# Redesigning a nanobody against the flagellar protein FliT

The target was FliT from Bacillaceae, a small helical protein best known as an export chaperone for the cap protein of the flagellar filament. The chain used here may be one domain of it.

Target sequence: MMKRIDALHQMHVITNQIARSLEGLKPSMDDNEQSDLDGINHIISRREETIKLLDEALKEEGNDWSPDEQHLLEQLSGLEETIQPKLSELYAAFSDQMRRLQQGKSAAGKYKAHSYTDGAFFDQRK

The site lies mainly on FliT's helices. Hydrophobic residues, among them M11, I51, L54, L58, L73, L76 and L87, form its greasy surface. Charged residues sit among them: R47, E48, D55 and E80. A loop carrying N63 and W65 lies at one end.

The binder was a nanobody, a single antibody domain that reaches its target largely through three loops, CDR1 to CDR3. Residues are numbered sequentially along the chain, not by an antibody scheme.

Starting binder sequence: QVQLQESGGGLVQSGGSLRLSCAASRNLRLFKSLGWYRQAPGNQRELVASITGKGVTKYVDSVKGRFTISRDIAENTVYLQMNSLNPEDTAVYYCKGKFFLFLPGDGYWGKGTQVTVSS

Structure prediction before any mutation:
Amino acid sequence: MMKRIDALHQMHVITNQIARSLEGLKPSMDDNEQSDLDGINHIISRREETIKLLDEALKEEGNDWSPDEQHLLEQLSGLEETIQPKLSELYAAFSDQMRRLQQGKSAAGKYKAHSYTDGAFFDQRK
Amino acid sequence: QVQLQESGGGLVQSGGSLRLSCAASRNLRLFKSLGWYRQAPGNQRELVASITGKGVTKYVDSVKGRFTISRDIAENTVYLQMNSLNPEDTAVYYCKGKFFLFLPGDGYWGKGTQVTVSS
């Protein structure tokens, strides 16, 4: 069983990994490989699992954050603020790429836009 | 996945009060912010009130002094106390939560609860 403090440290590690992976991506989605996007999707999935572990730890350890945990939460919040604009920009570029691909494949309706939830945030294969 | 479920809506006469509740499926300490939005027919969804993880509250001007946002961490529930209601408050009220890292960015929404204020 993971403790609150350990789950928060893991959240910080994972969030830094997302930030670094985003810095490695090119602004145009056409210039990025699906394997690079799969890597980011995997890291995002690990974040979801860590959030579940943190929720379980709160149930067992109580709801009062320690001073050390509050500092980690503040650091995490700051890092998330730097990530969100980059993710939104990439998602908009991905959506635009999907629109161009749909226009080229006909109006037959076989292609549908992806939801960006859970594990398939950047998925060009569908 | 985070789920938010609103309750407490209904029909009330002008000048009356209602208390809305929003039950979260995750500990409220995991949210960076929680808030209430509303949408009247034909209008865009608008912020009504929000509360941050540290407890800082914010209100739209039209509800200041009449509405109060609060939370109960032990019950994983956020409340909106609505006093001195008038017909312009008629709308579907939505709970919204911004969790840690949301991709891409808007957070989680409840399904809404109808509030109708009769004259």

In the starting model, CDR1 supplied polar contacts. R26 formed a salt bridge with the target's D55, N27 bonded to D55 and N63, and K32 paired with E80. L30 lay against L54, D55 and L58. CDR3 supplied much of the greasy contact through F99, F100, L101, L103 and P104. In CDR2, K54 formed a salt bridge with E74.

Nothing here was tested at the bench: the structures and the binding effects alike were computed. Each trial was compared with the baseline, meaning the best design so far.

Trial 1. The mutations were R26N, N27Y and R29S, all in CDR1. With them made, the binder was predicted to bind the target worse, so the baseline stayed as it was. R26 had formed a salt bridge with D55. N27 had bonded to D55 through its backbone and to N63 through its side chain, while also touching L58. The R29 side chain had bonded to the backbone of N63 and lain against W65. The variant could not be placed reliably, so its new contacts are unknown. Losing two positive charges near an acidic residue may have contributed.

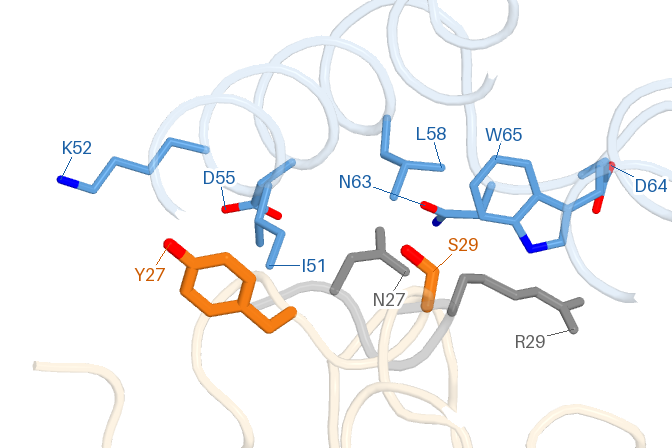
The old side chains (gray) and the new ones (orange) of N27Y and R29S, with the variant laid onto the earlier design's pose, near target residues (blue) including D55, L58, N63 and W65. Each close-up shows one of several predicted models, with close polar atoms joined by dashes; the description keeps to bonds found in a majority of the models.

Trial 2. The mutations were F99L, F100N and F102T, all in CDR3. From what the model said, the set likely diminished binding, and by a large margin, so it was not kept. F99 had touched I51, F100 had rested on L73, L76 and E80, and F102 had made only slight contact with Q84. No dependable placement emerged for the variant. A likely factor is that polar asparagine is a poor substitute for phenylalanine against leucines, though the three changes were not separated.

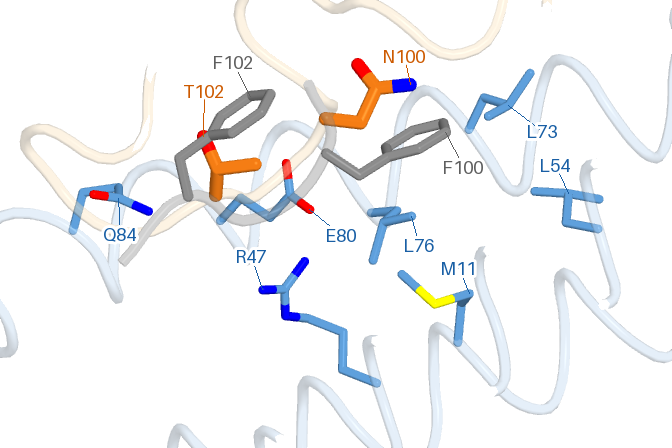
F100N and F102T, with the variant laid onto the earlier design's pose, near target residues including M11, L73, L76, E80 and Q84.

Trial 3. K32H in CDR1 was combined with L103Y and P104F in CDR3. The trio was evaluated for its effect on binding to the target, and the predicted call was unfavorable; the baseline was unchanged. K32 had lain against S77 and paired with E80, L103 had touched L87, and P104 had met Y116 and F121. The model did not settle on a trustworthy arrangement for the replacements. Histidine is usually less positively charged than lysine, which may have weakened the attraction to E80.

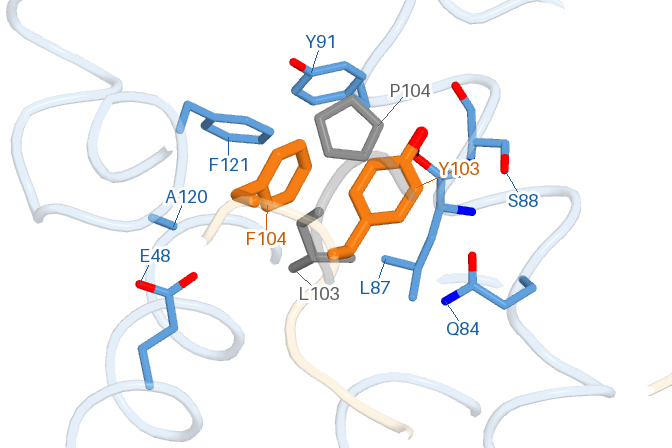
L103Y and P104F near target residues including L87, S88, Y91 and F121.

Trial 4. The mutations were N27L in CDR1 with F100Y and P104Y in CDR3. Effect on predicted affinity: detrimental, so none was carried forward. N27 had bonded to D55 and N63, F100 had covered L73, L76 and E80, and P104 had met Y116 and F121. Where the new side chains would sit remained uncertain. Leucine cannot make the side-chain hydrogen bond that N27 made to N63, a plausible cost, but the set does not show which change mattered most.

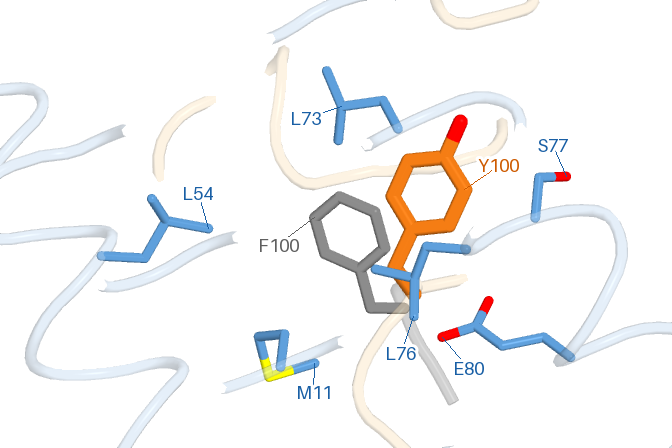
F100Y, with the variant laid onto the earlier design's pose, near target residues including L54, L73, L76 and E80.

Trial 5. L30G and K32H in CDR1 were joined by G105K in CDR3. In this variant, recognition of the target was predicted to be poorer, and the baseline stood. L30 had rested on L54, D55 and L58, K32 had paired with E80, and G105 had only grazed Q84. The variant's own contacts could not be read with any assurance. Glycine has no side chain with which to cover L54 and L58, which probably hurt.

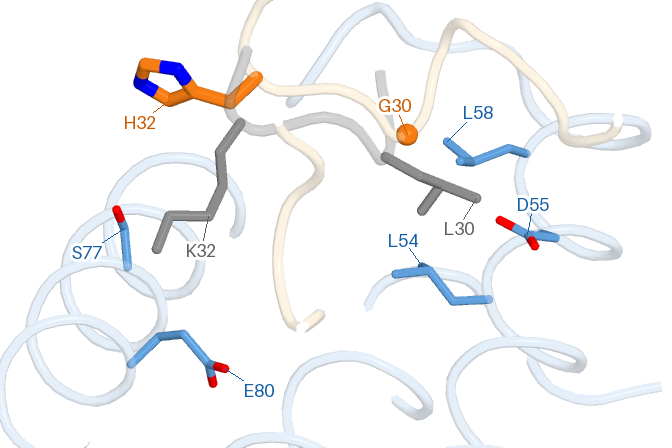
L30G and K32H near target residues L54, D55, L58, S77 and E80.

Trial 6. L103Y, in CDR3, was made alone. With it, the binder was predicted to bind the target far better, and Y103 joined the baseline. L103 had touched L87, whereas Y103 held no lasting contact with the target. The changes appeared elsewhere. R26 gained a salt bridge with E48 and contact with I51, and L30 reached W65. In exchange, L30 let go of D55 and K32 lost its salt bridge with E80. The tyrosine's own contacts therefore do not explain the gain; a shift in how the binder sat may.

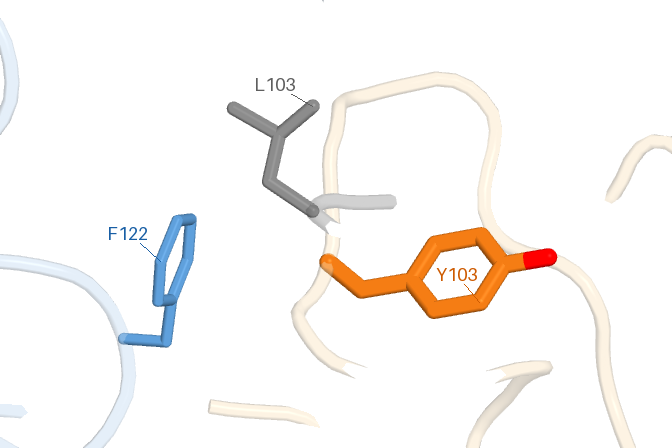
L103Y, with the old binder laid onto the new pose, near target residue F122.

Trial 7. The mutations were N27T and L30M in CDR1 and P104Y in CDR3. From what the model said, they likely diminished binding, and strongly, so the baseline was kept. N27 had bonded to D55 and N63, L30 had lain on L54, L58 and W65, and P104 had rested on Y91. The variant gave no pose worth interpreting. Threonine is shorter than asparagine and may not have reached N63, but the contributions cannot be divided.

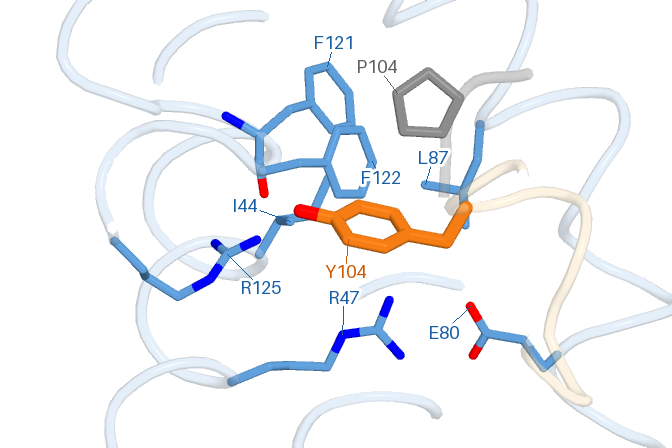
P104Y, with the variant laid onto the earlier design's pose, near target residues including R47, L87, F121 and F122.

Trial 8. F100R, P104G and Y108W were all made in CDR3. The set was evaluated for its effect on binding to the target, and the predicted call was strongly unfavorable; nothing was carried forward. F100 had been surrounded by M11, L54, L73 and L76, and P104 had rested on Y91. Y108 had no lasting contact to lose. The new arrangement was left unresolved. A charged arginine among four hydrophobic side chains is a probable liability.

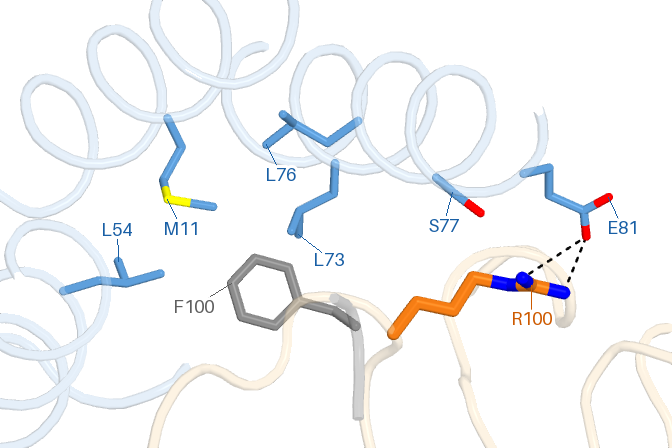
F100R near target residues including M11, L54, L73 and L76.

Trial 9. R29G, in CDR1, was made alone. Effect on predicted affinity: detrimental, so R29 remained. The arginine had formed a salt bridge with D64, bonded to the backbone of N63 and lain against N63 and W65. Glycine kept only the backbone hydrogen bond to W65. K32 gained a hydrogen bond to S77 and a salt bridge with E81, and L101 gained contact with E80, while R26 lost I51. The missing charge near D64 was probably not repaid by those gains.

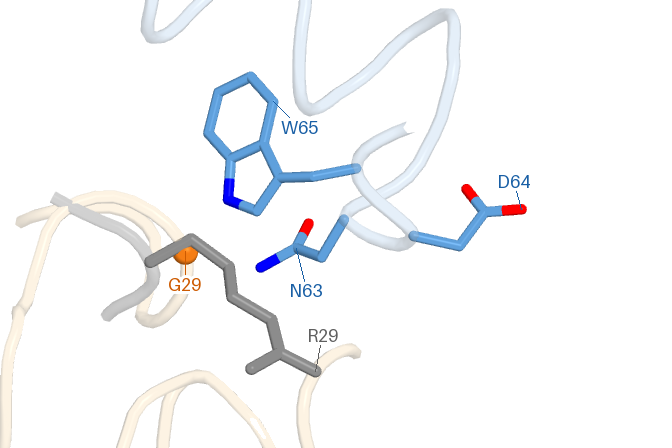
R29G near target residues N63, D64 and W65.

Trial 10. L101F, Y103L and P104L were made together in CDR3. In this variant, recognition of the target was predicted to be better, and all three entered the baseline. L101 had touched M11, R47 and I51. F101 kept M11 and I51, added L54, L73 and L76, and bonded to R47 through its backbone. Y103 had no lasting contact, but L103 met I18, I44, R47 and L87. P104 had touched only Y91, whereas L104 also reached L87, S88 and F121. R26 gave up its salt bridge with E48. The broader hydrophobic contact likely helped, though credit belongs to the set.

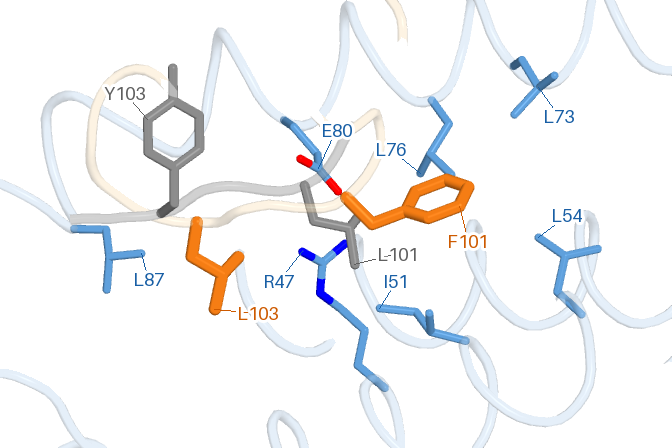
L101F and Y103L near target residues including R47, I51, L54, L73 and L87.

Trial 11. R26S and L30F in CDR1 were combined with K54T in CDR2. With these made, the binder was predicted to bind the target far worse, so the baseline held. R26 had formed a salt bridge with D55, L30 had covered L54, D55, L58 and W65, and K54 had come only lightly near E74. The variant's placement was too uncertain to describe. Uncharged serine cannot replace arginine's salt bridge, a likely part of the loss.

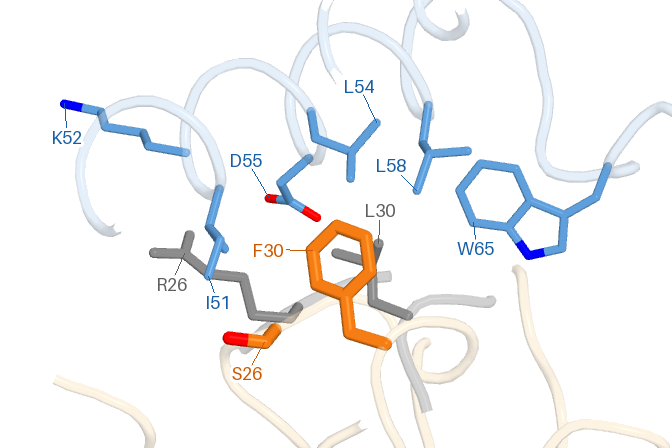
L30F and R26S near target residues including L54, D55, L58 and W65.

Trial 12. The mutations were L30F in CDR1 with F99L and L103F in CDR3. From what the model said, they likely diminished binding by a large margin, and they were dropped. This time the new contacts could be read. F30 kept its neighbors and added I51, but L99 lost the contact F99 had made with I51. L103 had touched I18, I44, R47 and L87, whereas F103 kept only R47 and gained a backbone bond to E80. N27 also lost its bonds to D55 and N63. The reduced hydrophobic contact at 99 and 103 probably outweighed the gain at 30.

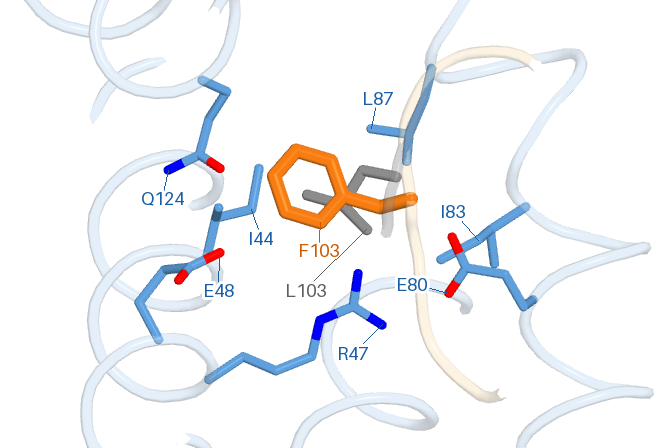
L103F near target residues including I44, R47, E80 and L87.

Trial 13. F101W, in CDR3, was made alone. It was evaluated for its effect on binding to the target, and the predicted call was strongly unfavorable, leaving F101 in place. The phenylalanine had lain among M11, I51, L54, L73 and L76, with a backbone bond to R47. No reliable position was found for the tryptophan. Both residues are aromatic, so the larger size of tryptophan is the likelier problem.

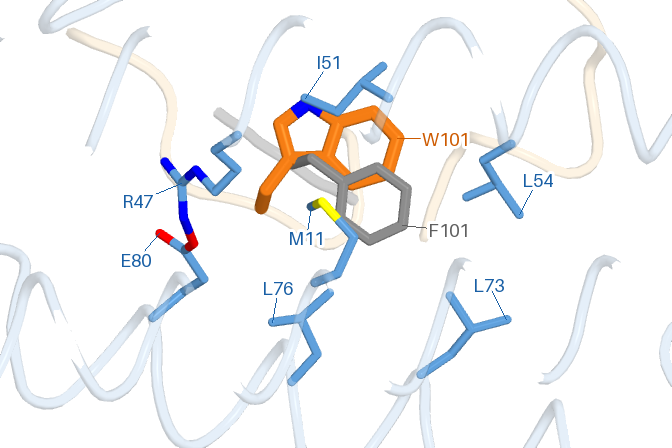
F101W near target residues including M11, R47, I51, L54, L73 and L76.

Trial 14. R29F, L30I and K32L were all made in CDR1. Effect on predicted affinity: severely detrimental, so the baseline was unchanged. R29 had paired with D64 and bonded to N63, L30 had covered L54, D55, L58 and W65, and K32 had bonded to S77 and paired with E81. The new contacts stayed undefined. Replacing two positive charges with greasy side chains beside acidic residues probably cost affinity.

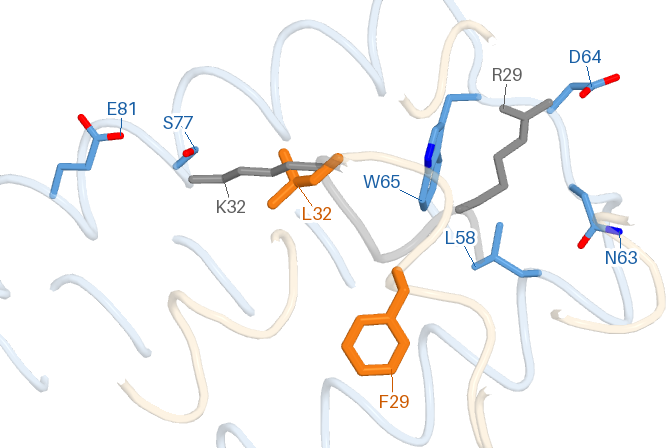
R29F and K32L, with the variant laid onto the earlier design's pose, near target residues including N63, D64, W65, S77 and E81.

Trial 15. L30R in CDR1 was combined with F100Y and L103F in CDR3. In this variant, recognition of the target was predicted to be much poorer, and none of the changes was kept. L30 had covered L54, D55, L58 and W65, F100 had touched L73, and L103 had met I18, I44, R47 and L87. The model offered no firm view of the variant at the site. Arginine's charge is poorly suited to the leucines that L30 had covered, one plausible reason among three changes.

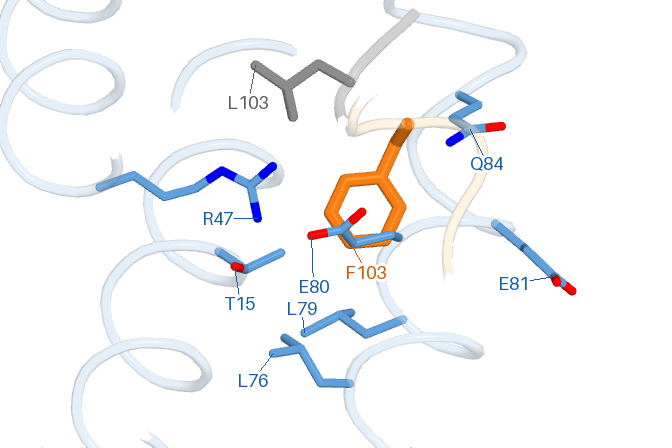
L103F, with the variant laid onto the earlier design's pose, near target residues including R47, L76, E80 and Q84.

Trial 16. R29G in CDR1 was combined with F102D and D106G in CDR3. With these made, the binder was predicted to bind the target better, and all three joined the baseline. G29 gave up the arginine's contacts with N63 and D64 but kept the backbone bond to W65. F102 had bonded through its backbone to E80 and Q84; D102 kept only E80. Position 106 had no lasting contact before or after, and R26 lost its packing against D55. Contacts were lost overall, so they do not explain the improvement, nor does the set show which mutation produced it.

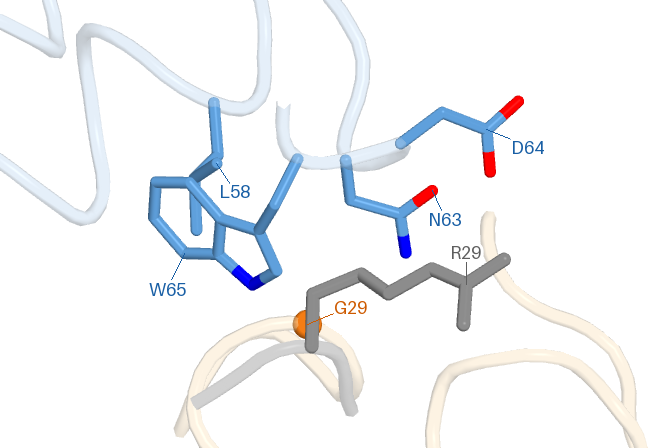
R29G near target residues L58, N63, D64 and W65.

Trial 17. L28P in CDR1 was combined with F100L and F101Q in CDR3. From what the model said, the set likely diminished binding by a wide margin, and the baseline was retained. L28 had made only marginal contact with N63, and F100 had touched L73. F101 had rested on M11, I51, L54 and L73, with a backbone bond to R47. The variant's geometry could not be trusted. Polar glutamine is a poor match for that hydrophobic group, which probably contributed.

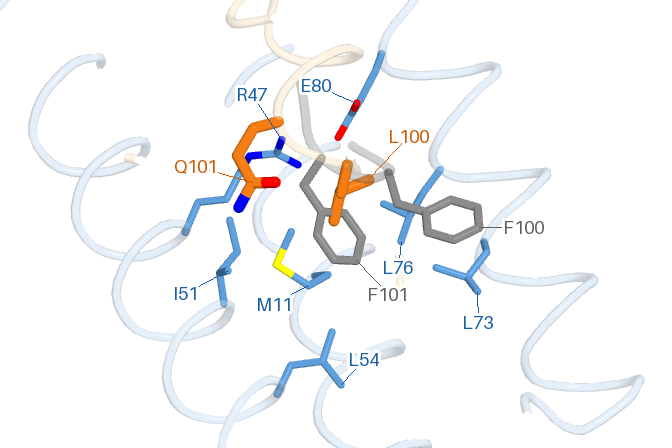
F101Q and F100L, with the variant laid onto the earlier design's pose, near target residues including M11, I51, L54 and L73.

Trial 18. D102F, in CDR3, was made alone, restoring the phenylalanine that had been there earlier. It was evaluated for its effect on binding to the target, and the predicted call was unfavorable, so D102 stayed. Both residues made the same backbone bond to E80, and the only listed loss was L30's contact with W65. That small change does not clearly explain the result, but the trial does isolate a predicted preference for aspartate over phenylalanine in this background.

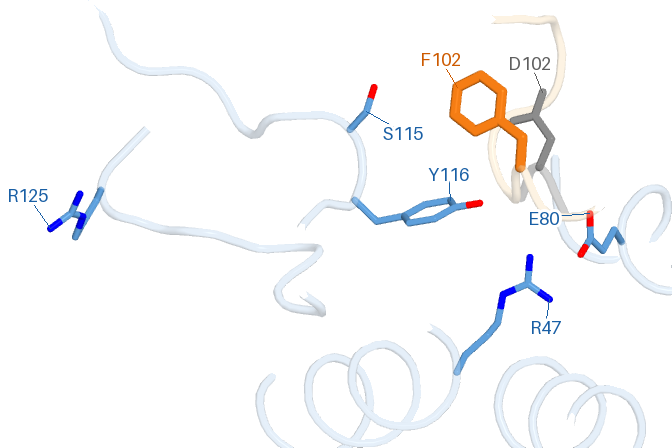
D102F near target residues R47, E80, S115, Y116 and R125.

That was the last trial. The best design overall was the one from trial 16, predicted to bind far better than the starting binder. It differed from the start by R29G, L101F, F102D, P104L and D106G; position 103 had passed through tyrosine and returned to leucine.

Final binder sequence: QVQLQESGGGLVQSGGSLRLSCAASRNLGLFKSLGWYRQAPGNQRELVASITGKGVTKYVDSVKGRFTISRDIAENTVYLQMNSLNPEDTAVYYCKGKFFFDLLGGGYWGKGTQVTVSS

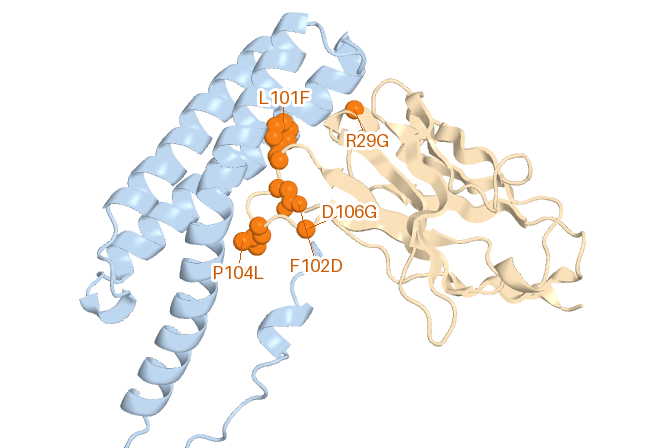
The whole final complex, with the target in pale blue, the binder in pale orange, and the side chains that differ from the start as orange spheres.

What this target wants from a binder, as far as the predictions go, is a hydrophobic CDR3 flanked by a polar and charged CDR1. The clearest position is 101. Phenylalanine there lay against M11, I51, L54 and L73, and tryptophan, tested alone, was strongly disfavored. Glutamine also failed, though in company. Phenylalanines at 99 and 100 touched I51 and L73, and every set that replaced either one lost.

Leucines at 103 and 104 covered L87 and its neighbors in the final model. They arrived together with F101, so their separate value is unproven. Tyrosine at 103 helped greatly when made alone on the starting design, so the best residue there appears to depend on its surroundings. At 102, the predictions favored aspartate over phenylalanine in the final background, for reasons the contacts leave open.

In CDR1, the predictions favor keeping R26 to pair with E48 and D55, N27 to bond with D55 and N63, L30 to cover L54, L58 and W65, and K32 to bond with S77. Every set that altered one of these lost, but none was altered alone, so this advice is provisional. Position 29 is less settled: glycine was unfavorable by itself in an earlier background, yet was part of the winning set in trial 16.

The predictions advise against putting polar or charged side chains where F100, F101 and L30 meet the greasy surface, and against removing the positive charges that face its acidic residues. They also warn against assuming that a bigger side chain fills a pocket better, as F101W showed.